Engineer: The target is an HTH deoR-type domain-containing protein from Clostridium, and the binder is a 122-residue nanobody.

Target sequence: MLKERDRKVLSYIENYKSISLNQITNIFFNCSYETARRRMKQLEEMGLVKSIRNNLLNNKVYFIEKISTDHNLLITEFLSIIKSHGGKIEEFKIQPQYMNGKIRPDAKIIFSYNNLVYFNLLEVDLTHYTSNSKMQRYESLYKTGEVQSDNYGAVPRIVIARPTKGIRYNSKNFRVLYTDLYYNNFLDIIV

Starting nanobody: QVQLVESGGGLVQAGGSLRLSCAASGRTFSIKLMAWFRRAPGKEREFVAAINWSGGRAYYTDSVKGRFTISRDHAKNTVSLQMNSLRPEDTAVYYCAASKWLYALPPEGSSWGQGTRVTVSA

Folding the sequences together gives this model.
């Protein structure tokens, strides 16, 4: 009855609480929307998941018991956008901790695209702006070498997703990239 | 483009040492990061060590820290991996990689050499 792909989708929902139909489509169904829509309807009819309309994403969101925040859905959106452009997710970790928890990026994402492997830490600034003092903590993290050791010697980019344009931080030590909440500038800025 | 040639592999008894070398040629002025990776039979590629080309800061995977030392020679455009206290689990083909980016690495196979084989016997 359950396929291996279904188990992967359900495991994602168990770990991250909810995921949109468009995100399921891109991440697990190779961008095959009708296949994903029909299968998720079947899983809902079996009582394995529930769904609700999410206003931020304007899309159906699936969950088991509790719905995650919009913030977590926007983290998942980065994975979805990578996959929709033909990228491959090499590593994904939510809320990695560095410097004994003194800095906790929203996610670590390593992905490949067009013959390069990119190293990233993600900040989703939905209701809170990444402050200059937080960027100074990233400067301190860089100096420890801890983040480079966690990324095979590479210096990950800091990707900041935010609802509106604003002041930009520039570092001599690492790249800071700014995108909207839906990563619409993926091809222009991120790759 | 940058061409990479690995050397220094061989057969060694457990507890022994080897020194791997990787010579870079071509557009070497653009190199920002050099790294060693390894692949044991039937396993996925594993990171071993990397060095920031300009500053010389080194990074290691946990299993080799304290035993392996990566170094670079700007004059010769060479990165080396000194491997001490070798164990049978270090047996692998070792690959050198170079990147013109600090935040990205080339994919396996596209700008890497053929590798150099290290076999550590019990």
């Amino acid at each position: 009855m359950l396929k291996e792909r279904d188990r992967k989708v359900l495991s994602y929902i168990e770990n991250y609480k909810s995921i949109s139909l468009n995100q399921i489509t891109n991440i697990f169904f190779n961008c095959s929307y009708e296949t994903a829509r029909r299968r998720m309807k079947q899983l809902e009819e079996m009582g394995l998941v529930k769904s609700i309309r999410n206003n931020l994403l304007n899309n159906k969101v699936y969950f088991i018991e509790k719905i995650s925040t919009d913030h977590n859905l926007l983290i998942t959106e980065f994975l979805s956008i990578i996959k929709s452009h033909g990228g491959k997710i090499e590593e994904f970790k939510i809320q990695p901790q560095y410097m004994n928890g003194k800095i906790r990026p929203d996610a670590k994402i390593i992905f490949s695209y067009n013959n390069l492997v990119y190293f990233n830490l993600l900040e989703v600034d939905l209701t809170h702006y990444t402050s200059n003092s937080k960027m100074q903590r990233y400067e301190s993290l860089y100096k420890t070498g801890e983040v480079q050791s966690d990324n095979y010697g590479a210096v990950p980019r800091i990707v900041i997703a935010r609802p509106t344009k604003g002041i930009r931080y520039n570092s001599k030590n690492f790249r800071v990239l700014y995108t909207d909440l839906y990563y619409n500038n993926f091809l222009d800025i991120i790759v | 483009q940058v061409q990479l040639v690995e050397s220094g592999g061989g057969l060694v008894q457990a507890g022994g040492s080897l020194r791997l070398s990787c010579a870079a040629s071509g557009r070497t002025f653009s190199i920002k990061l050099m790294a060693w990776f390894r692949r044991a039979p039937g396993k996925e590629r594993e990171f071993v060590a990397a060095i920031n080309w300009s500053g010389g800061r080194a990074y290691y995977t946990d299993s080799v820290k304290g035993r392996f030392t990566i170094s670079r020679d700007h004059a010769k455009n060479t990165v080396s991996l000194q491997m001490n206290s070798l164990r049978p689990e270090d047996t692998a083909v070792y690959y050198c990689a170079a990147s013109k980016w600090l935040y990205a690495l080339p994919p396996e196979g596209s700008s890497w050499g053929q590798g150099t084989r290290v076999t550590v016997s019990a």

Where does the nanobody sit?

Analyst: Its CDR3 runs along the target strand from Leu116 to Phe119, while CDR1, CDR2 and a framework residue meet the helix and loop between target Lys143 and Ala154. Numbering is sequential along each chain, with no antibody scheme. Every structure and outcome here is a computed view of the interface, not a laboratory measurement.

Engineer: Take the start as the working design. Binder Leu33, in CDR1, rests against target Gly153 and Ala154. Does L33Q improve binding, or is it a liability?

Analyst: It's a predicted liability. The candidate has no reliable pose, so its contacts are unknown. A polar amide is probably a poor partner for such small, nonpolar residues.

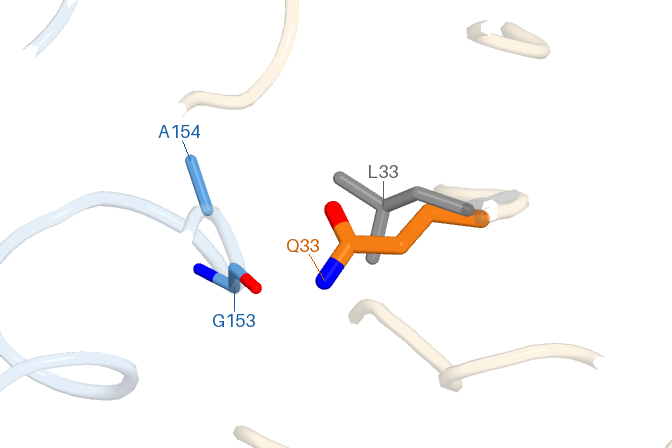
L33Q overlaid on the working design's pose, with the old side chain gray, the new one orange, and target Gly153 and Ala154 blue. Throughout, dashed lines are the polar contacts of just the one model drawn; the description keeps to bonds found in a majority of the models.

Engineer: In CDR3, Ala104 only grazes target Val117, Tyr118 and Phe119. Does the nanobody bind better with A104V?

Analyst: No, it's predicted to bind worse, and its placement becomes uncertain. Light contact needn't mean spare room: a branched valine may crowd the target strand.

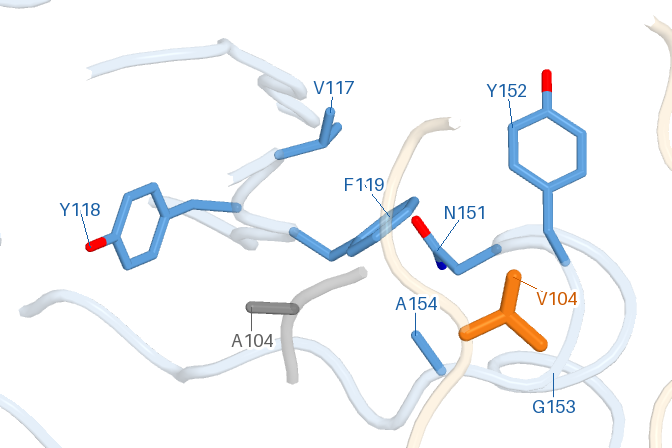
A104V overlaid on the working design's pose, near target Val117 to Phe119 and Asn151 to Ala154.

Engineer: Next door, binder Leu105 makes a backbone hydrogen bond with target Val117 and leans on Phe119. Should I prioritize L105R?

Analyst: No, deprioritize it; predicted binding falls. No dependable pose emerges, but partly burying a charge beside those hydrophobic residues would likely be costly.

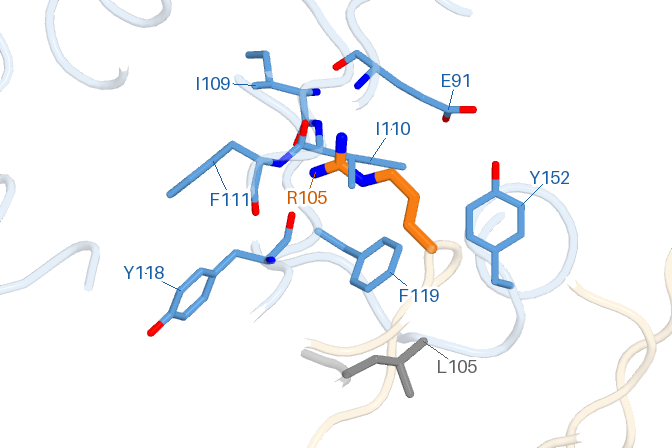
L105R overlaid on the working design's pose, with target residues including Glu91, Phe111, Phe119 and Tyr152.

Engineer: I'm thinking about L105G, which removes the side chain touching target Phe119. Worth it?

Analyst: Probably not; binding is predicted to fall, with no clear docking position. Glycine can still form backbone bonds, but it offers no hydrophobic bulk and may loosen the loop.

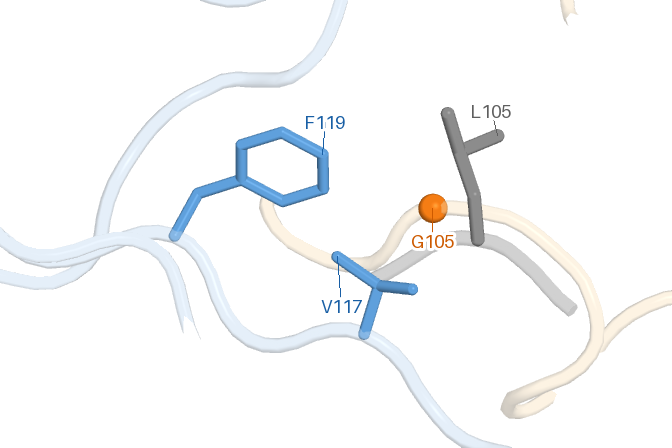
L105G beside target Val117 and Phe119.

Engineer: CDR3's Pro106 just brushes target Asn115 and Leu116. Would P106L count as affinity-maturing?

Analyst: No, it erodes predicted affinity and leaves the pose unresolved. Such faint contacts don't explain the loss. Proline's ring restricts the backbone, so it may be holding CDR3 in a useful shape.

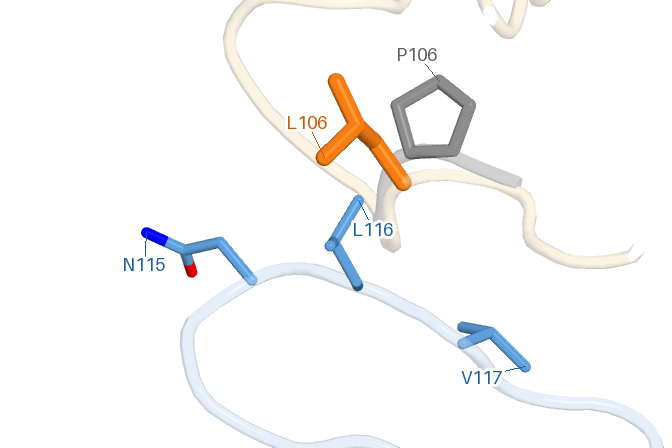
P106L beside target Asn115, Leu116 and Val117.

Engineer: Tyr59, in CDR2, lies against target Gly145, Gln148 and Gly153. Is Y59L an improvement or a liability?

Analyst: A liability, by prediction, and the candidate can't be placed with confidence. Leucine may lack the reach and flat face that let tyrosine span the target's helix and loop.

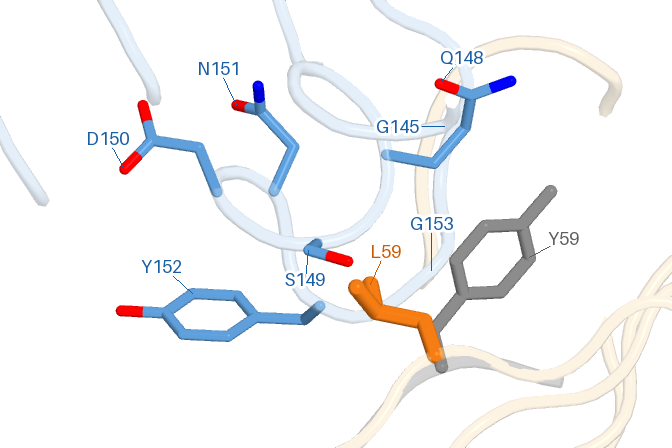
Y59L overlaid on the working design's pose, near target Gly145 and Gln148 to Gly153.

Engineer: Back to binder Leu33 and its contact with target Gly153 and Ala154. Is binding better with L33K?

Analyst: No, it's computed to be worse, again without a trustworthy pose. Lysine and glutamine both end in polar groups, which suggests that this patch prefers a nonpolar partner. The start remains the working design.

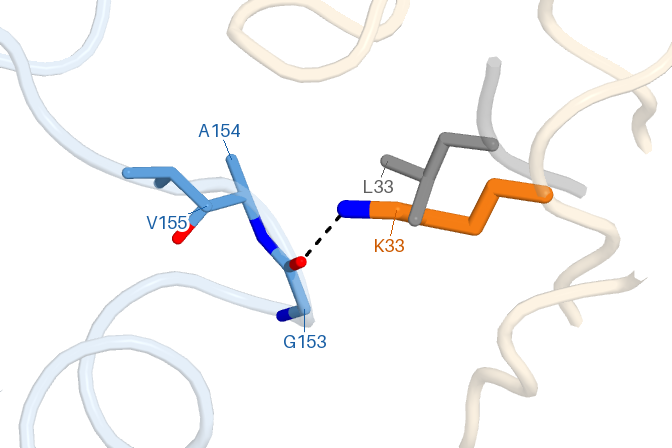
L33K beside target Gly153, Ala154 and Val155.

Engineer: Pro107, in CDR3, touches target Asn115. Should P107L be high on my list to make?

Analyst: Yes, prioritize it; predicted binding rises sharply. Leu107 forms a backbone hydrogen bond with target Asn115 and nestles against both Asn115 and Val117. Elsewhere, binder Ala104 settles onto target Tyr118, while binder Tyr59 loses touch with Gly145. Proline has no backbone NH to donate, so replacing it plausibly lets CDR3 extend its pairing along the target. P107L joins the working design.

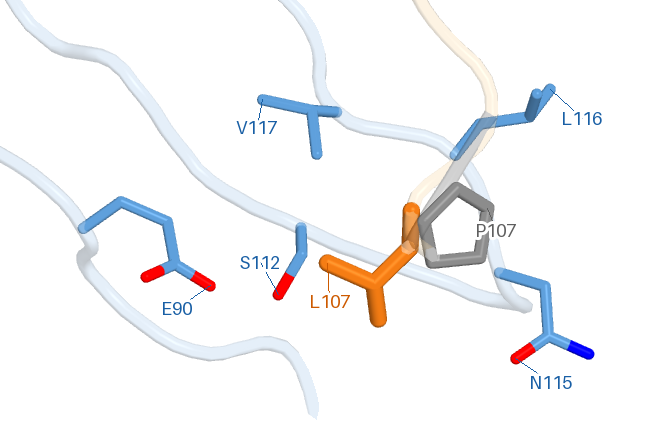
P107L among target Glu90, Ser112, Asn115, Leu116 and Val117.

Engineer: CDR3's Tyr103 contacts target Tyr118, Arg157 and Arg175, hydrogen-bonds to Arg175, and pairs its backbone with Phe119. Is Y103D worth it?

Analyst: Probably not; a drop in binding is predicted. Asp103 keeps the backbone bond and the Arg157 contact, and forms a salt bridge with Arg175. But the ring's packing against Tyr118 and Arg175 is gone, and binder Ala104 also comes off Tyr118. Complementary charge apparently can't repay the lost aromatic surface.

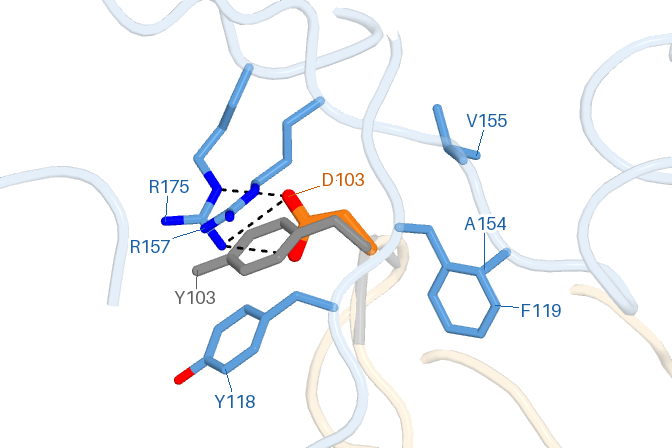
Y103D with target residues including Tyr118, Phe119, Arg157 and Arg175.

Engineer: Binder Leu107 now pairs with the backbone of target Asn115 and touches Asn115 and Val117. Would L107D mature affinity?

Analyst: No, predicted affinity stays about flat. Asp107 keeps the backbone bond and contacts target Asn115, Leu116 and Val117, though it sits near the like charge of Glu90. When such different side chains fare alike, the advantage over proline probably comes from the backbone. The working design keeps leucine.

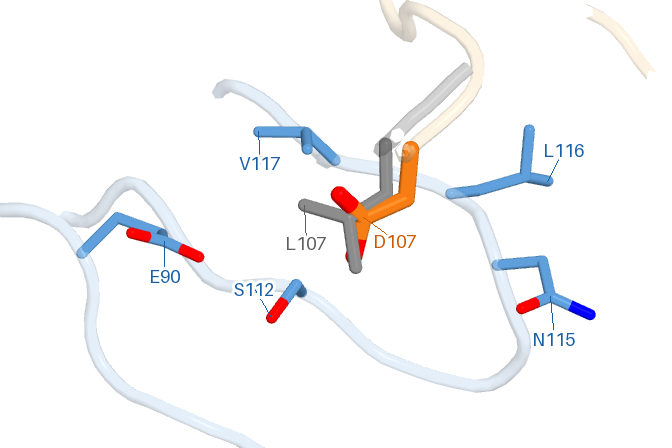
L107D among target Glu90, Ser112, Asn115, Leu116 and Val117.

Engineer: Binder Leu105 still bonds to the backbone of target Val117 and rests on Phe119. Does L105N help or hurt?

Analyst: It's predicted to hurt badly, and no convincing pose remains. Asparagine is close to leucine in size but polar. Together with arginine and glycine, it points to a need for hydrophobic bulk here.

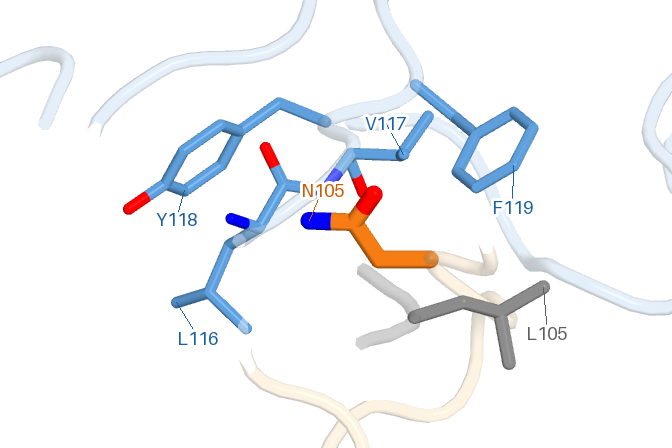
L105N overlaid on the working design's pose, beside target Leu116 to Phe119.

Engineer: Glu108, in CDR3, has no consistent contact with the target. Does the nanobody bind better with E108S?

Analyst: Yes, far better in the prediction. Ser108 hydrogen-bonds to target Asn115 through both backbone and side chain, and binder Pro106 now sits against Leu116. A small hydroxyl side chain likely fits where a long, charged one can't, drawing this end of the loop closer. E108S is carried forward alongside P107L.

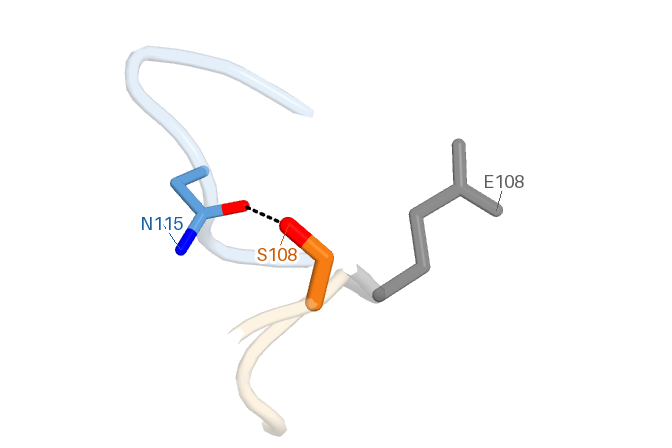
E108S beside target Asn115.

Engineer: CDR3's Leu102 lies against target Val155 and shares a backbone hydrogen bond with it. Should I prioritize L102E?

Analyst: No, move it down the list; binding is expected to fall. Glu102 retains both interactions, and binder Asn52 even gains a hydrogen bond to the backbone of target Gly153, so the contacts don't explain the result. One possibility is the cost of stripping water from a carboxylate next to valine.

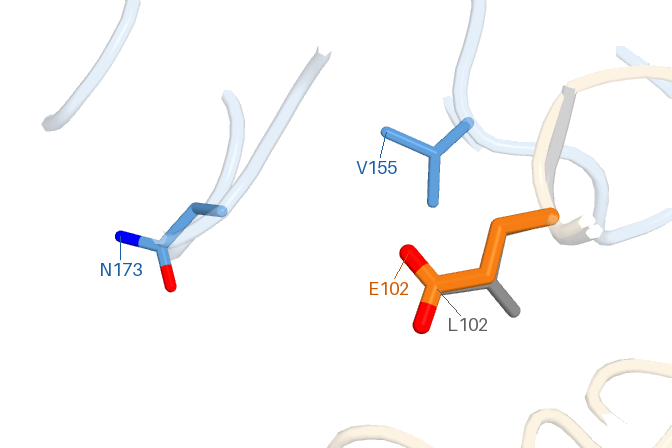
L102E with target Val155 and Asn173.

Engineer: What about L105F, at the binder leucine that pairs with target Val117 and touches Phe119? Worth making?

Analyst: Probably, yes. A gain in binding is predicted. Phe105 keeps the backbone bond to Val117 but shows no steady packing against Phe119, so the contacts leave the gain unexplained. A large hydrophobic residue that suits a strand may stabilize the loop's bound shape, which would also fit the losses with arginine, glycine and asparagine. L105F enters the working design.

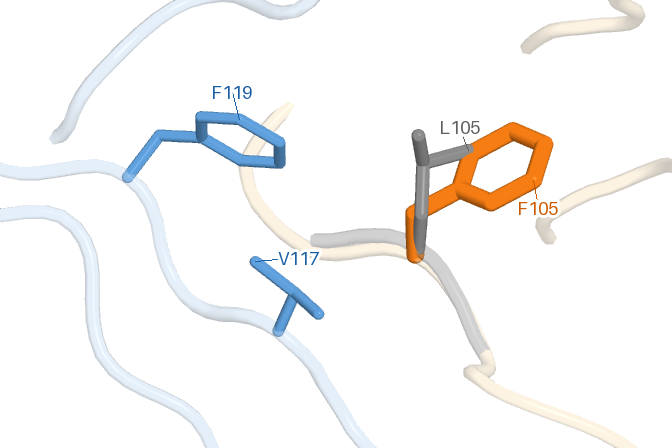
L105F beside target Val117 and Phe119.

Engineer: In this working design, binder Tyr59 meets target Gln148, Ser149 and Gly153. Would Y59L be affinity-maturing here?

Analyst: No, it erodes predicted affinity severely. Leu59 still reaches Gln148 and Gly153 but loses Ser149. The swap fares worse in both backgrounds, supporting the idea that this surface needs the broader ring, though the hydroxyl could matter too.

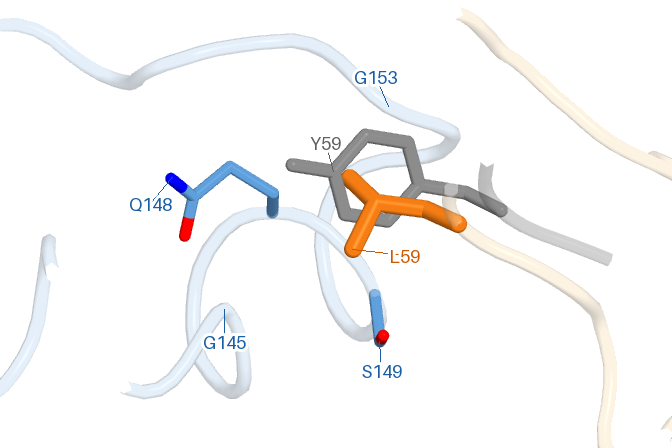
Y59L with target Gly145, Gln148, Ser149 and Gly153.

Engineer: Binder Tyr103 still sits among target Tyr118, Arg157 and Arg175, with hydrogen bonds to Arg175 and the Phe119 backbone. Does Y103V improve binding, or is it a liability?

Analyst: It's a large predicted liability, and the candidate has no reliable placement. Valine is probably too short to cover those side chains, and it has no polar group for Arg175. As with aspartate, a small residue seems unable to do tyrosine's job.

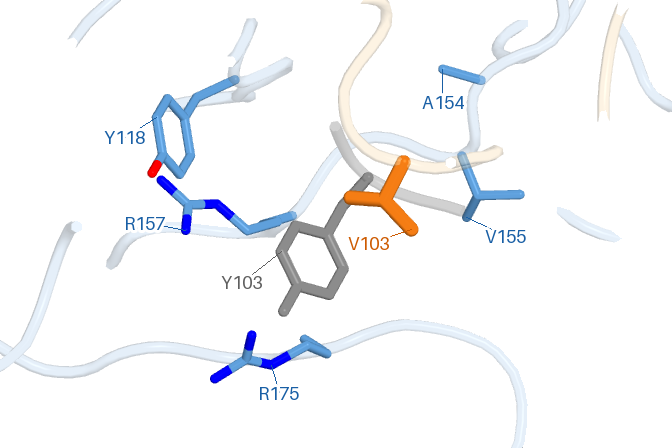
Y103V with target Tyr118, Ala154, Val155, Arg157 and Arg175.

Engineer: Which candidate ranks best overall?

Analyst: The one carrying L105F/P107L/E108S. It's predicted to bind far better than the start, with a confidently modelled interface.

Its sequence: QVQLVESGGGLVQAGGSLRLSCAASGRTFSIKLMAWFRRAPGKEREFVAAINWSGGRAYYTDSVKGRFTISRDHAKNTVSLQMNSLRPEDTAVYYCAASKWLYAFPLSGSSWGQGTRVTVSA

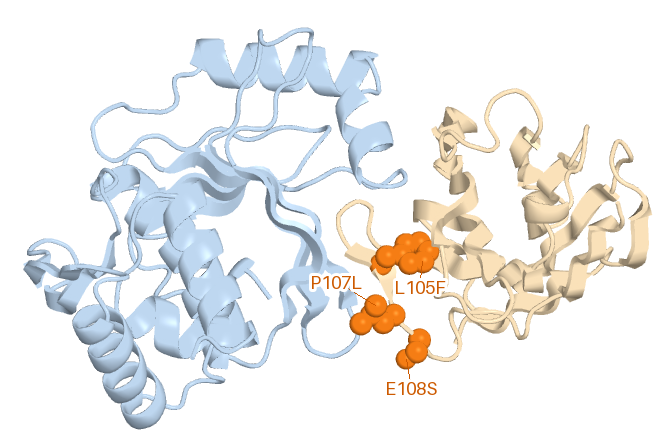
The whole final complex, with the target pale blue, the binder pale orange and the L105F/P107L/E108S side chains as orange spheres.

Engineer: So what does this target want from a binder?

Analyst: The predictions favor a CDR3 that pairs backbone to backbone with it: binder 102 with target Val155, 103 with Phe119, 105 with Val117, and 107 with Asn115.

Along that loop, they favor nonpolar leucine at 102, tyrosine at 103 against target Tyr118 and the arginines, and a small alanine at 104. Position 105 does best with a large hydrophobic side chain, phenylalanine ahead of leucine. Proline suits 106, whereas 107 seems to need a free backbone NH and accepts leucine or aspartate. At 108, a small serine that bonds to target Asn115 is preferred.

Outside CDR3, they favor binder Leu33 over target Gly153 and Ala154, and binder Tyr59 across Gln148, Ser149 and Gly153. Binder Phe47, Arg57 and Trp101 contact target Tyr152, Lys143 and Leu116 respectively, but no swap tests them.

They argue against polar or charged replacements at 33 and 105, glutamate at 102 or 108, valine at 104, glycine at 105, leucine at 106, proline at 107, and giving up the tyrosine ring at 59 or 103, even when a salt bridge comes in exchange.